Interviewer: The target is a bacterial single-stranded DNA-binding protein, with this sequence: MNSVSLTGYLVANIESTEKGFVNFLLIAPRSASPGGTPRTDAIPCSCSGSEAAFAKAYLKKGSNIKVTGSIRVYGKEWCVNVNKISIGT

The binder starts as: MSRRERIYRRIIRISEEVIRLSEELMRRLERLGLDDPEIQETYLEAIAAQFNARNIRRAAREGRLDEERARSALRRVRRLKRELRELQ

Predicted structure:
Amino acid sequence: MNSVSLTGYLVANIESTEKGFVNFLLIAPRSASPGGTPRTDAIPCSCSGSEAAFAKAYLKKGSNIKVTGSIRVYGKEWCVNVNKISIGT
Amino acid sequence: MSRRERIYRRIIRISEEVIRLSEELMRRLERLGLDDPEIQETYLEAIAAQFNARNIRRAAREGRLDEERARSALRRVRRLKRELRELQ
Repeated sequence: MNSVSLTGYLVANIESTEKGFVNFLLIAPRSASPGGTPRTDAIPCSCSGSEAAFAKAYLKKGSNIKVTGSIRVYGKEWCVNVNKISIGT
Repeated sequence: MSRRERIYRRIIRISEEVIRLSEELMRRLERLGLDDPEIQETYLEAIAAQFNARNIRRAAREGRLDEERARSALRRVRRLKRELRELQ
């Protein structure tokens, strides 16, 4: 099984990209470690097709979203291959 | 050298400059202290700028050339740099 579900927010607007693909960074807060600075993860996401069109039309800096998809690894890099984007509260 | 090769080299040059500037911004922001919310927000924006530049560079290596996207990325990171200076 290769399935991931994440919630977080965007810190930048969706950049215009080549036909049919959108890449964005999802900022996911973590619990602070004891005595430490609050932590966040910067999660690379990629989507195509209808989800890419949705992202370009509706997502912007500050958007809170949930993504579901799968981990894709290529070389030393990785991303979430997004199947579904849901806008949160 | 062909027109496509000239555009490709420009895109690589610009995207690598964005990556370098983003990394410099991240180091400066780390020294200022990431416990300040404004500093942390700018830090995350610098990370996002570097991510975008790496995507532009990767696309160019695969033959997808978008010079305006690269120039826009450069303008964005330069704006972040100016914003940091104005907060100091």

Designer: All structures and binding effects here are computational predictions rather than laboratory measurements.

Interviewer: If F51Y goes into the binder, is the complex more or less stable?

Designer: About equally stable, by prediction. The binder's Phe51, in helix 2, lies against target strand residues Asn23, Phe24, Leu25 and Pro44. Tyrosine hydrogen-bonds to the target's Cys45 backbone but leaves Leu25, which the binder's Ile47 and Ala48 now cover. Either ring seems acceptable, and the starting design remains the current lead.

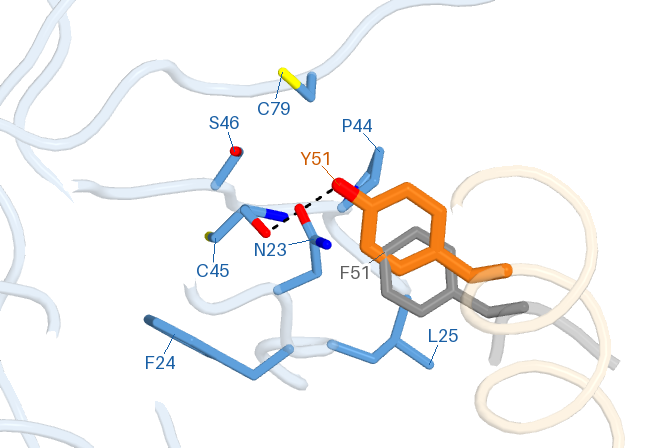
F51Y near target Asn23, Phe24, Leu25, Pro44 and Cys45, with the old side chain gray, the new one orange and target residues blue. In every panel, a dashed line is a polar contact in that particular model; the text goes by what most predictions agree on, which may be fewer bonds.

Interviewer: What happens to binding with E45D?

Designer: Predicted binding weakens. The binder's Glu45, in helix 2, forms a salt bridge with the target's Lys61. Aspartate keeps the charge on a shorter arm, but this candidate has no reliable docking to explain the loss. Glu45 stays.

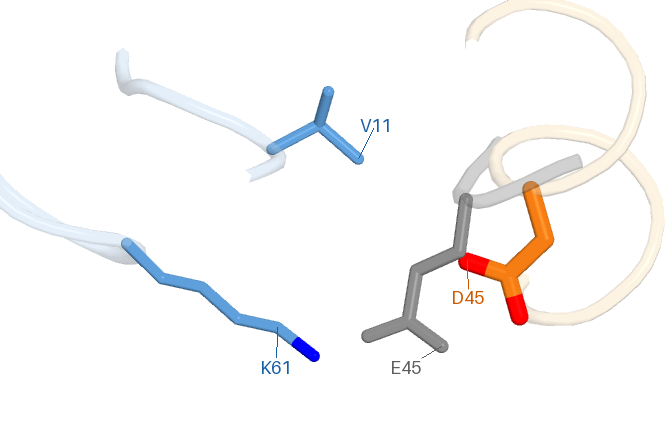
E45D beside target Val11 and Lys61.

Interviewer: Should I47L go into affinity maturation?

Designer: Yes, it is predicted to boost binding. The binder's Ile47 only grazes target Leu25 and Ala42, whereas leucine settles against Leu25. Branching farther from the backbone probably suits that hydrophobic contact. This becomes the current lead.

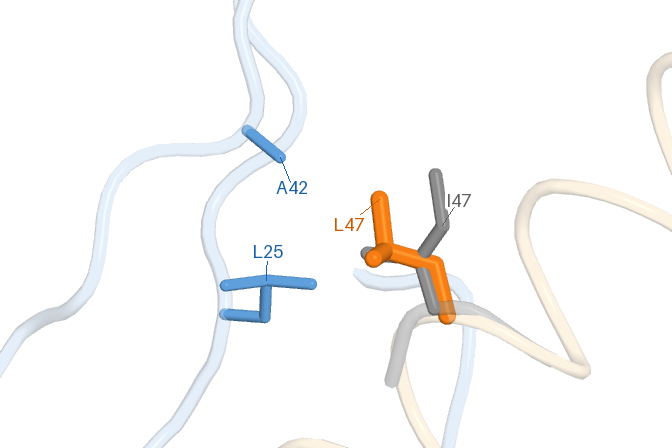
I47L beside target Leu25 and Ala42.

Interviewer: Should the L44I candidate bind worse than the current lead?

Designer: Yes, far worse in the prediction. The binder's Leu44 rests on target Val11 and Ile27, and with isoleucine the binder cannot be placed reliably. The two are similarly hydrophobic, so shape probably matters. Leu44 stays.

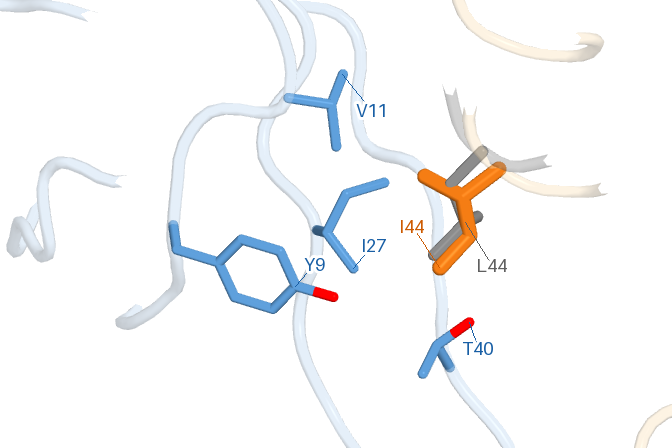
L44I near target Tyr9, Val11, Ile27 and Thr40.

Interviewer: Do D35E, E45D and N52M together make the complex more or less stable?

Designer: Much less stable, as modelled. The binder's loop position 35 loses a faint contact with target Thr37. Its Asp45 still pairs with target Lys61, and its Met52 skims target Glu15 as asparagine does. These small shifts don't explain the drop, and none of the substitutions is kept.

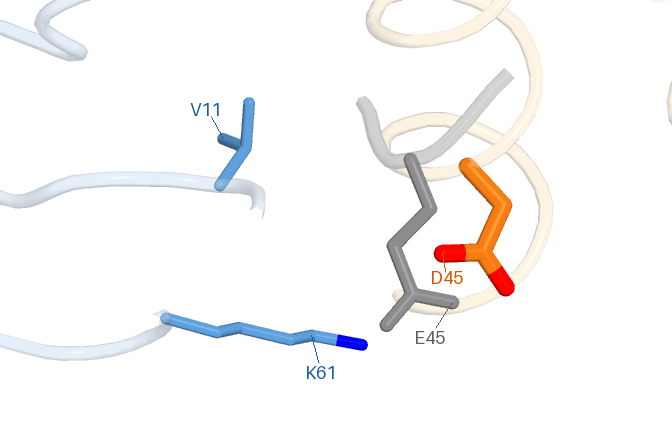
E45D beside target Val11 and Lys61.

Interviewer: What happens if we go with F51V?

Designer: Predicted binding gets much weaker, with no dependable docking. Valine is probably too small to span the target surface from Asn23 to Pro44 that the ring covers. The binder keeps Phe51.

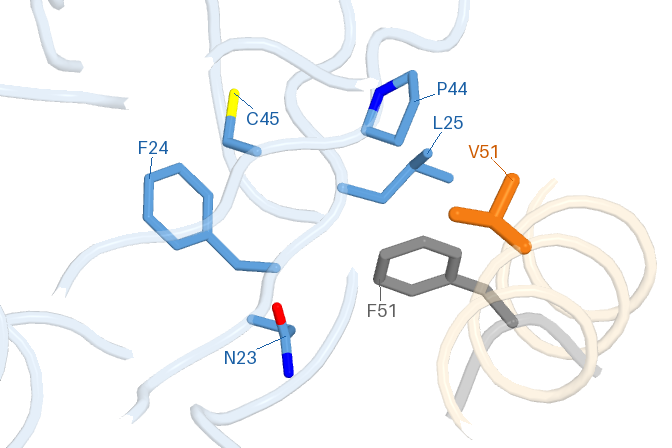
F51V near target Asn23, Phe24, Leu25 and Pro44.

Interviewer: Does A49I belong in affinity maturation?

Designer: Yes, the predicted gain is large, although neither residue at this helix 2 position steadily contacts the target. Elsewhere, the binder's Leu65 meets target Glu18, and its Arg69 gains the target's Thr17 backbone and Lys19, while its Leu44 leaves Val11. The larger side chain may adjust how the binder's helices sit. This is now the current lead.

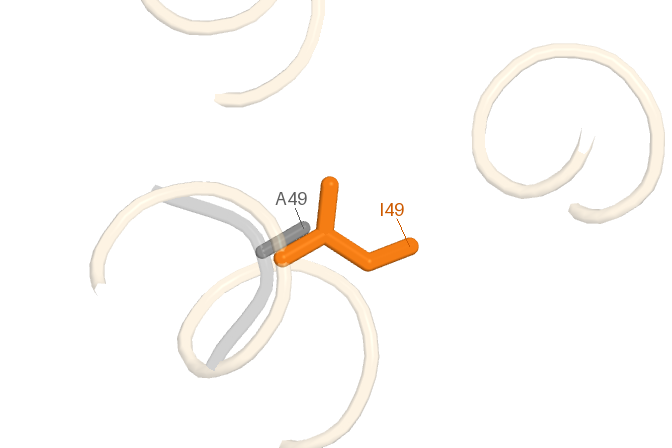
A49I, with no target residue close enough to be drawn.

Interviewer: Should the A73E candidate bind worse?

Designer: Yes, far worse by prediction. The binder's Ala73, in helix 3, sits against target Thr17. Glutamate still touches it, but binder Asn52 loses target Glu15, and binder Ala59 and Leu65 lose Glu18. A larger, negative side chain plausibly fits poorly beside this acidic loop, so Ala73 stays.

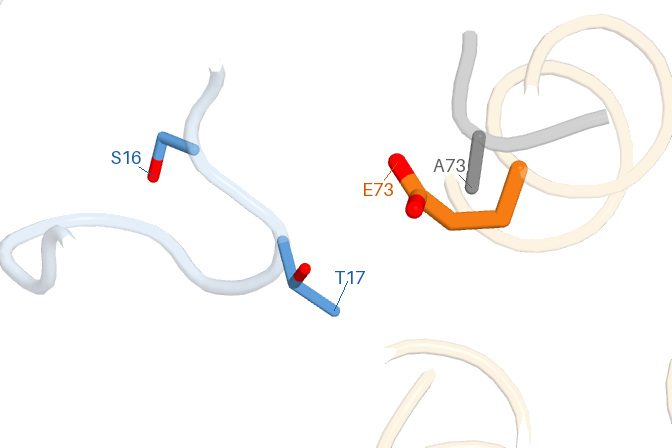
A73E beside target Ser16 and Thr17.

Interviewer: With L32M, I56F and V77I, is the complex more or less stable?

Designer: It is predicted to be more stable. The binder's Phe56 lies against target Glu15, which isoleucine only brushes, and binder Glu83 no longer sits near that like charge. Positions 32 and 77 make no lasting target contact before or after. The ring may help, but credit cannot be divided, and all three enter the current lead.

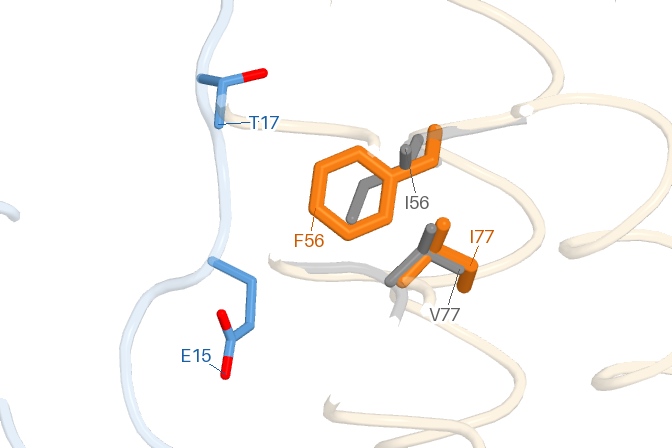
I56F and V77I near target Glu15 and Thr17.

Interviewer: What does L80I do to binding?

Designer: It weakens it in the model. Both residues at this helix 3 position touch target Glu15, but binder Asn55 loses target Asn23 and binder Arg76 loses Thr17. Branching near the backbone may shift the helix. Leu80 stays.

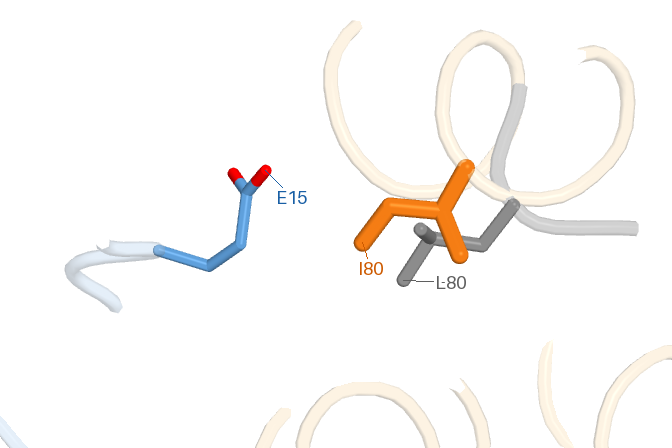
L80I beside target Glu15.

Interviewer: Should F51L, N52R and R69Q go into maturation together?

Designer: No, they are predicted to undermine binding severely, and the docking is uncertain. They replace the binder's Phe51 ring, the Asn52 touching target Glu15, and the Arg69 lying along target Thr17 to Lys19. Any of these could matter, and none is kept.

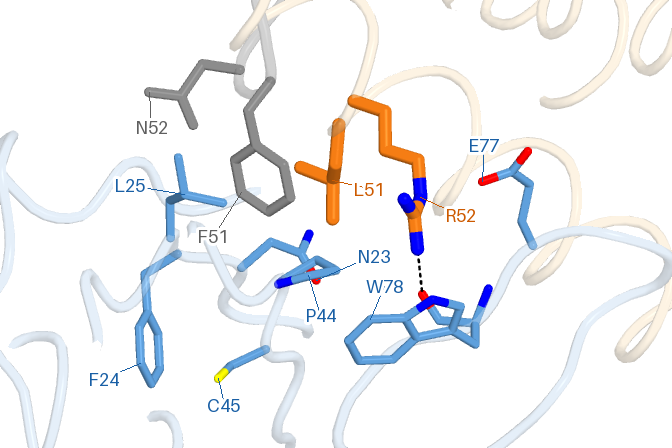
F51L and N52R near target Asn23, Phe24, Leu25, Pro44 and Glu77.

Interviewer: Should the N55H candidate bind worse than the current lead?

Designer: No, about the same is expected. Histidine keeps the binder's contact with target Asn23 and adds a hydrogen bond to it, perhaps only replacing bonds to water. Asn55 stays.

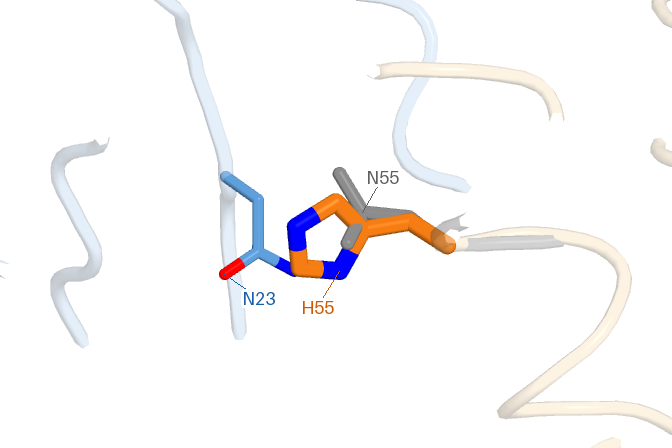
N55H beside target Asn23.

Interviewer: If R69W goes in, is the complex more or less stable?

Designer: Less stable, by prediction. Tryptophan keeps the hydrogen bond to the target's Thr17 backbone, trades Lys19 for Ser16, and removes a positive charge near target Lys56. However, the binder's Asn55, Leu65 and Arg76 lose contacts, despite some gains nearby. Flexible arginine may fit this loop better, and it stays.

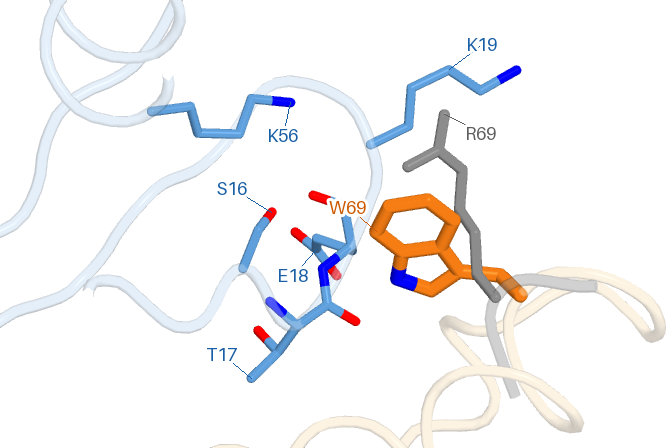
R69W near target Ser16, Thr17, Glu18, Lys19 and Lys56.

Interviewer: What happens with E45L?

Designer: Predicted binding is roughly unchanged. Leucine gives up the salt bridge and only grazes target Val11 and Lys61. That bridge therefore seems dispensable here, and losing it is an unlikely explanation for the aspartate result. The current lead keeps Glu45.

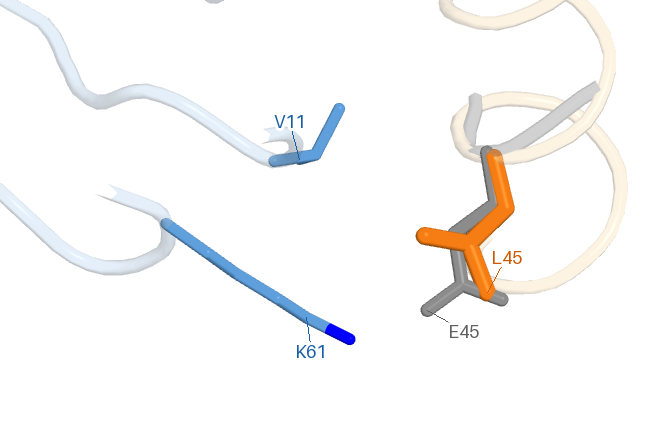
E45L beside target Val11 and Lys61.

Interviewer: Should L44V, F51Y and F56I go into maturation?

Designer: No, together they lower predicted binding. The binder's Tyr51 keeps the ring's contacts, but its Val44 has only a light hold on target Ile27, and its Ile56 on Glu15. Since tyrosine alone is neutral earlier, the smaller side chains are the likelier causes. None is kept.

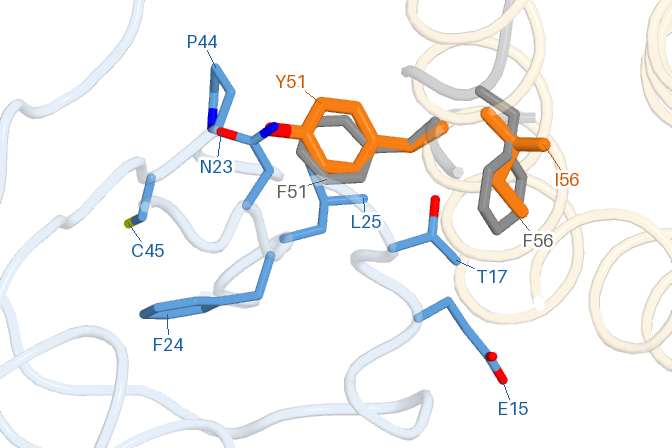
F51Y and F56I near target Glu15, Thr17, Asn23, Phe24, Leu25 and Pro44.

Interviewer: Should a candidate with Q40K, F51V and R76E bind worse?

Designer: Yes, far worse in the prediction, with no trustworthy docking. The binder's Gln40 hydrogen-bonds to the target's Pro38 backbone, and its Arg76 pairs with target Glu15, which glutamate would probably repel. F51V is already damaging alone, so the others' share is unknown. The current lead stands.

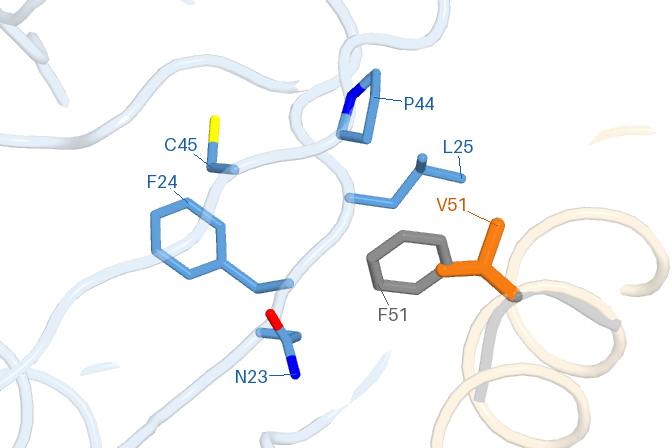
F51V laid onto the earlier design's pose, near target Asn23, Phe24, Leu25 and Pro44.

Interviewer: With F51I, N55Y and R64D, is the complex more or less stable?

Designer: Much less stable, as computed, and the binder's placement is unclear. The binder loses its Phe51 ring, gains bulk beside target Asn23, and swaps the arginine pairing with target Glu18 for a like charge. Each could contribute, and none is kept.

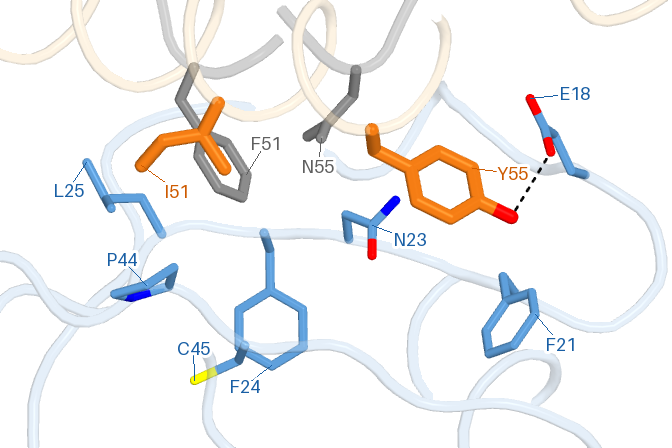
F51I and N55Y near target Glu18, Phe21, Asn23, Phe24, Leu25 and Pro44.

Interviewer: Which design comes out best?

Designer: The one carrying L32M, I47L, A49I, I56F and V77I. It is predicted to bind far better than the start, with a confidently modelled interface: MSRRERIYRRIIRISEEVIRLSEELMRRLERMGLDDPEIQETYLEALAIQFNARNFRRAAREGRLDEERARSALRRIRRLKRELRELQ

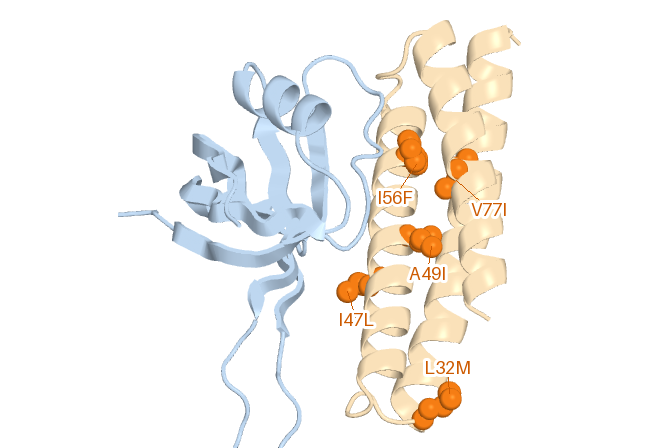
The final complex, with the target pale blue, the binder pale orange and side chains that differ from the start as orange spheres.

Interviewer: What does this target want from a binder?

Designer: The predictions favor an aromatic ring at binder position 51, over target Asn23, Phe24, Leu25 and Pro44, with leucines at 44 and 47 against target Ile27 and Leu25. They also favor Ile49, which apparently acts indirectly.

Along the target's loop from Glu15 to Lys19, they favor arginine at binder position 69, a small Ala73 and Leu80. Binder Arg76 and Arg79 pair with target Glu15, Arg64 with Glu18 and Arg58 with Glu77, though none is tested alone. Phe56 is supported only alongside other substitutions.

Binder position 45 tolerates glutamate or leucine, and 55 asparagine or histidine. The predictions argue against non-aromatic residues at 51, isoleucine at 44 or 80, aspartate at 45, tryptophan at 69, and probably any new negative charge facing the target's acidic loop.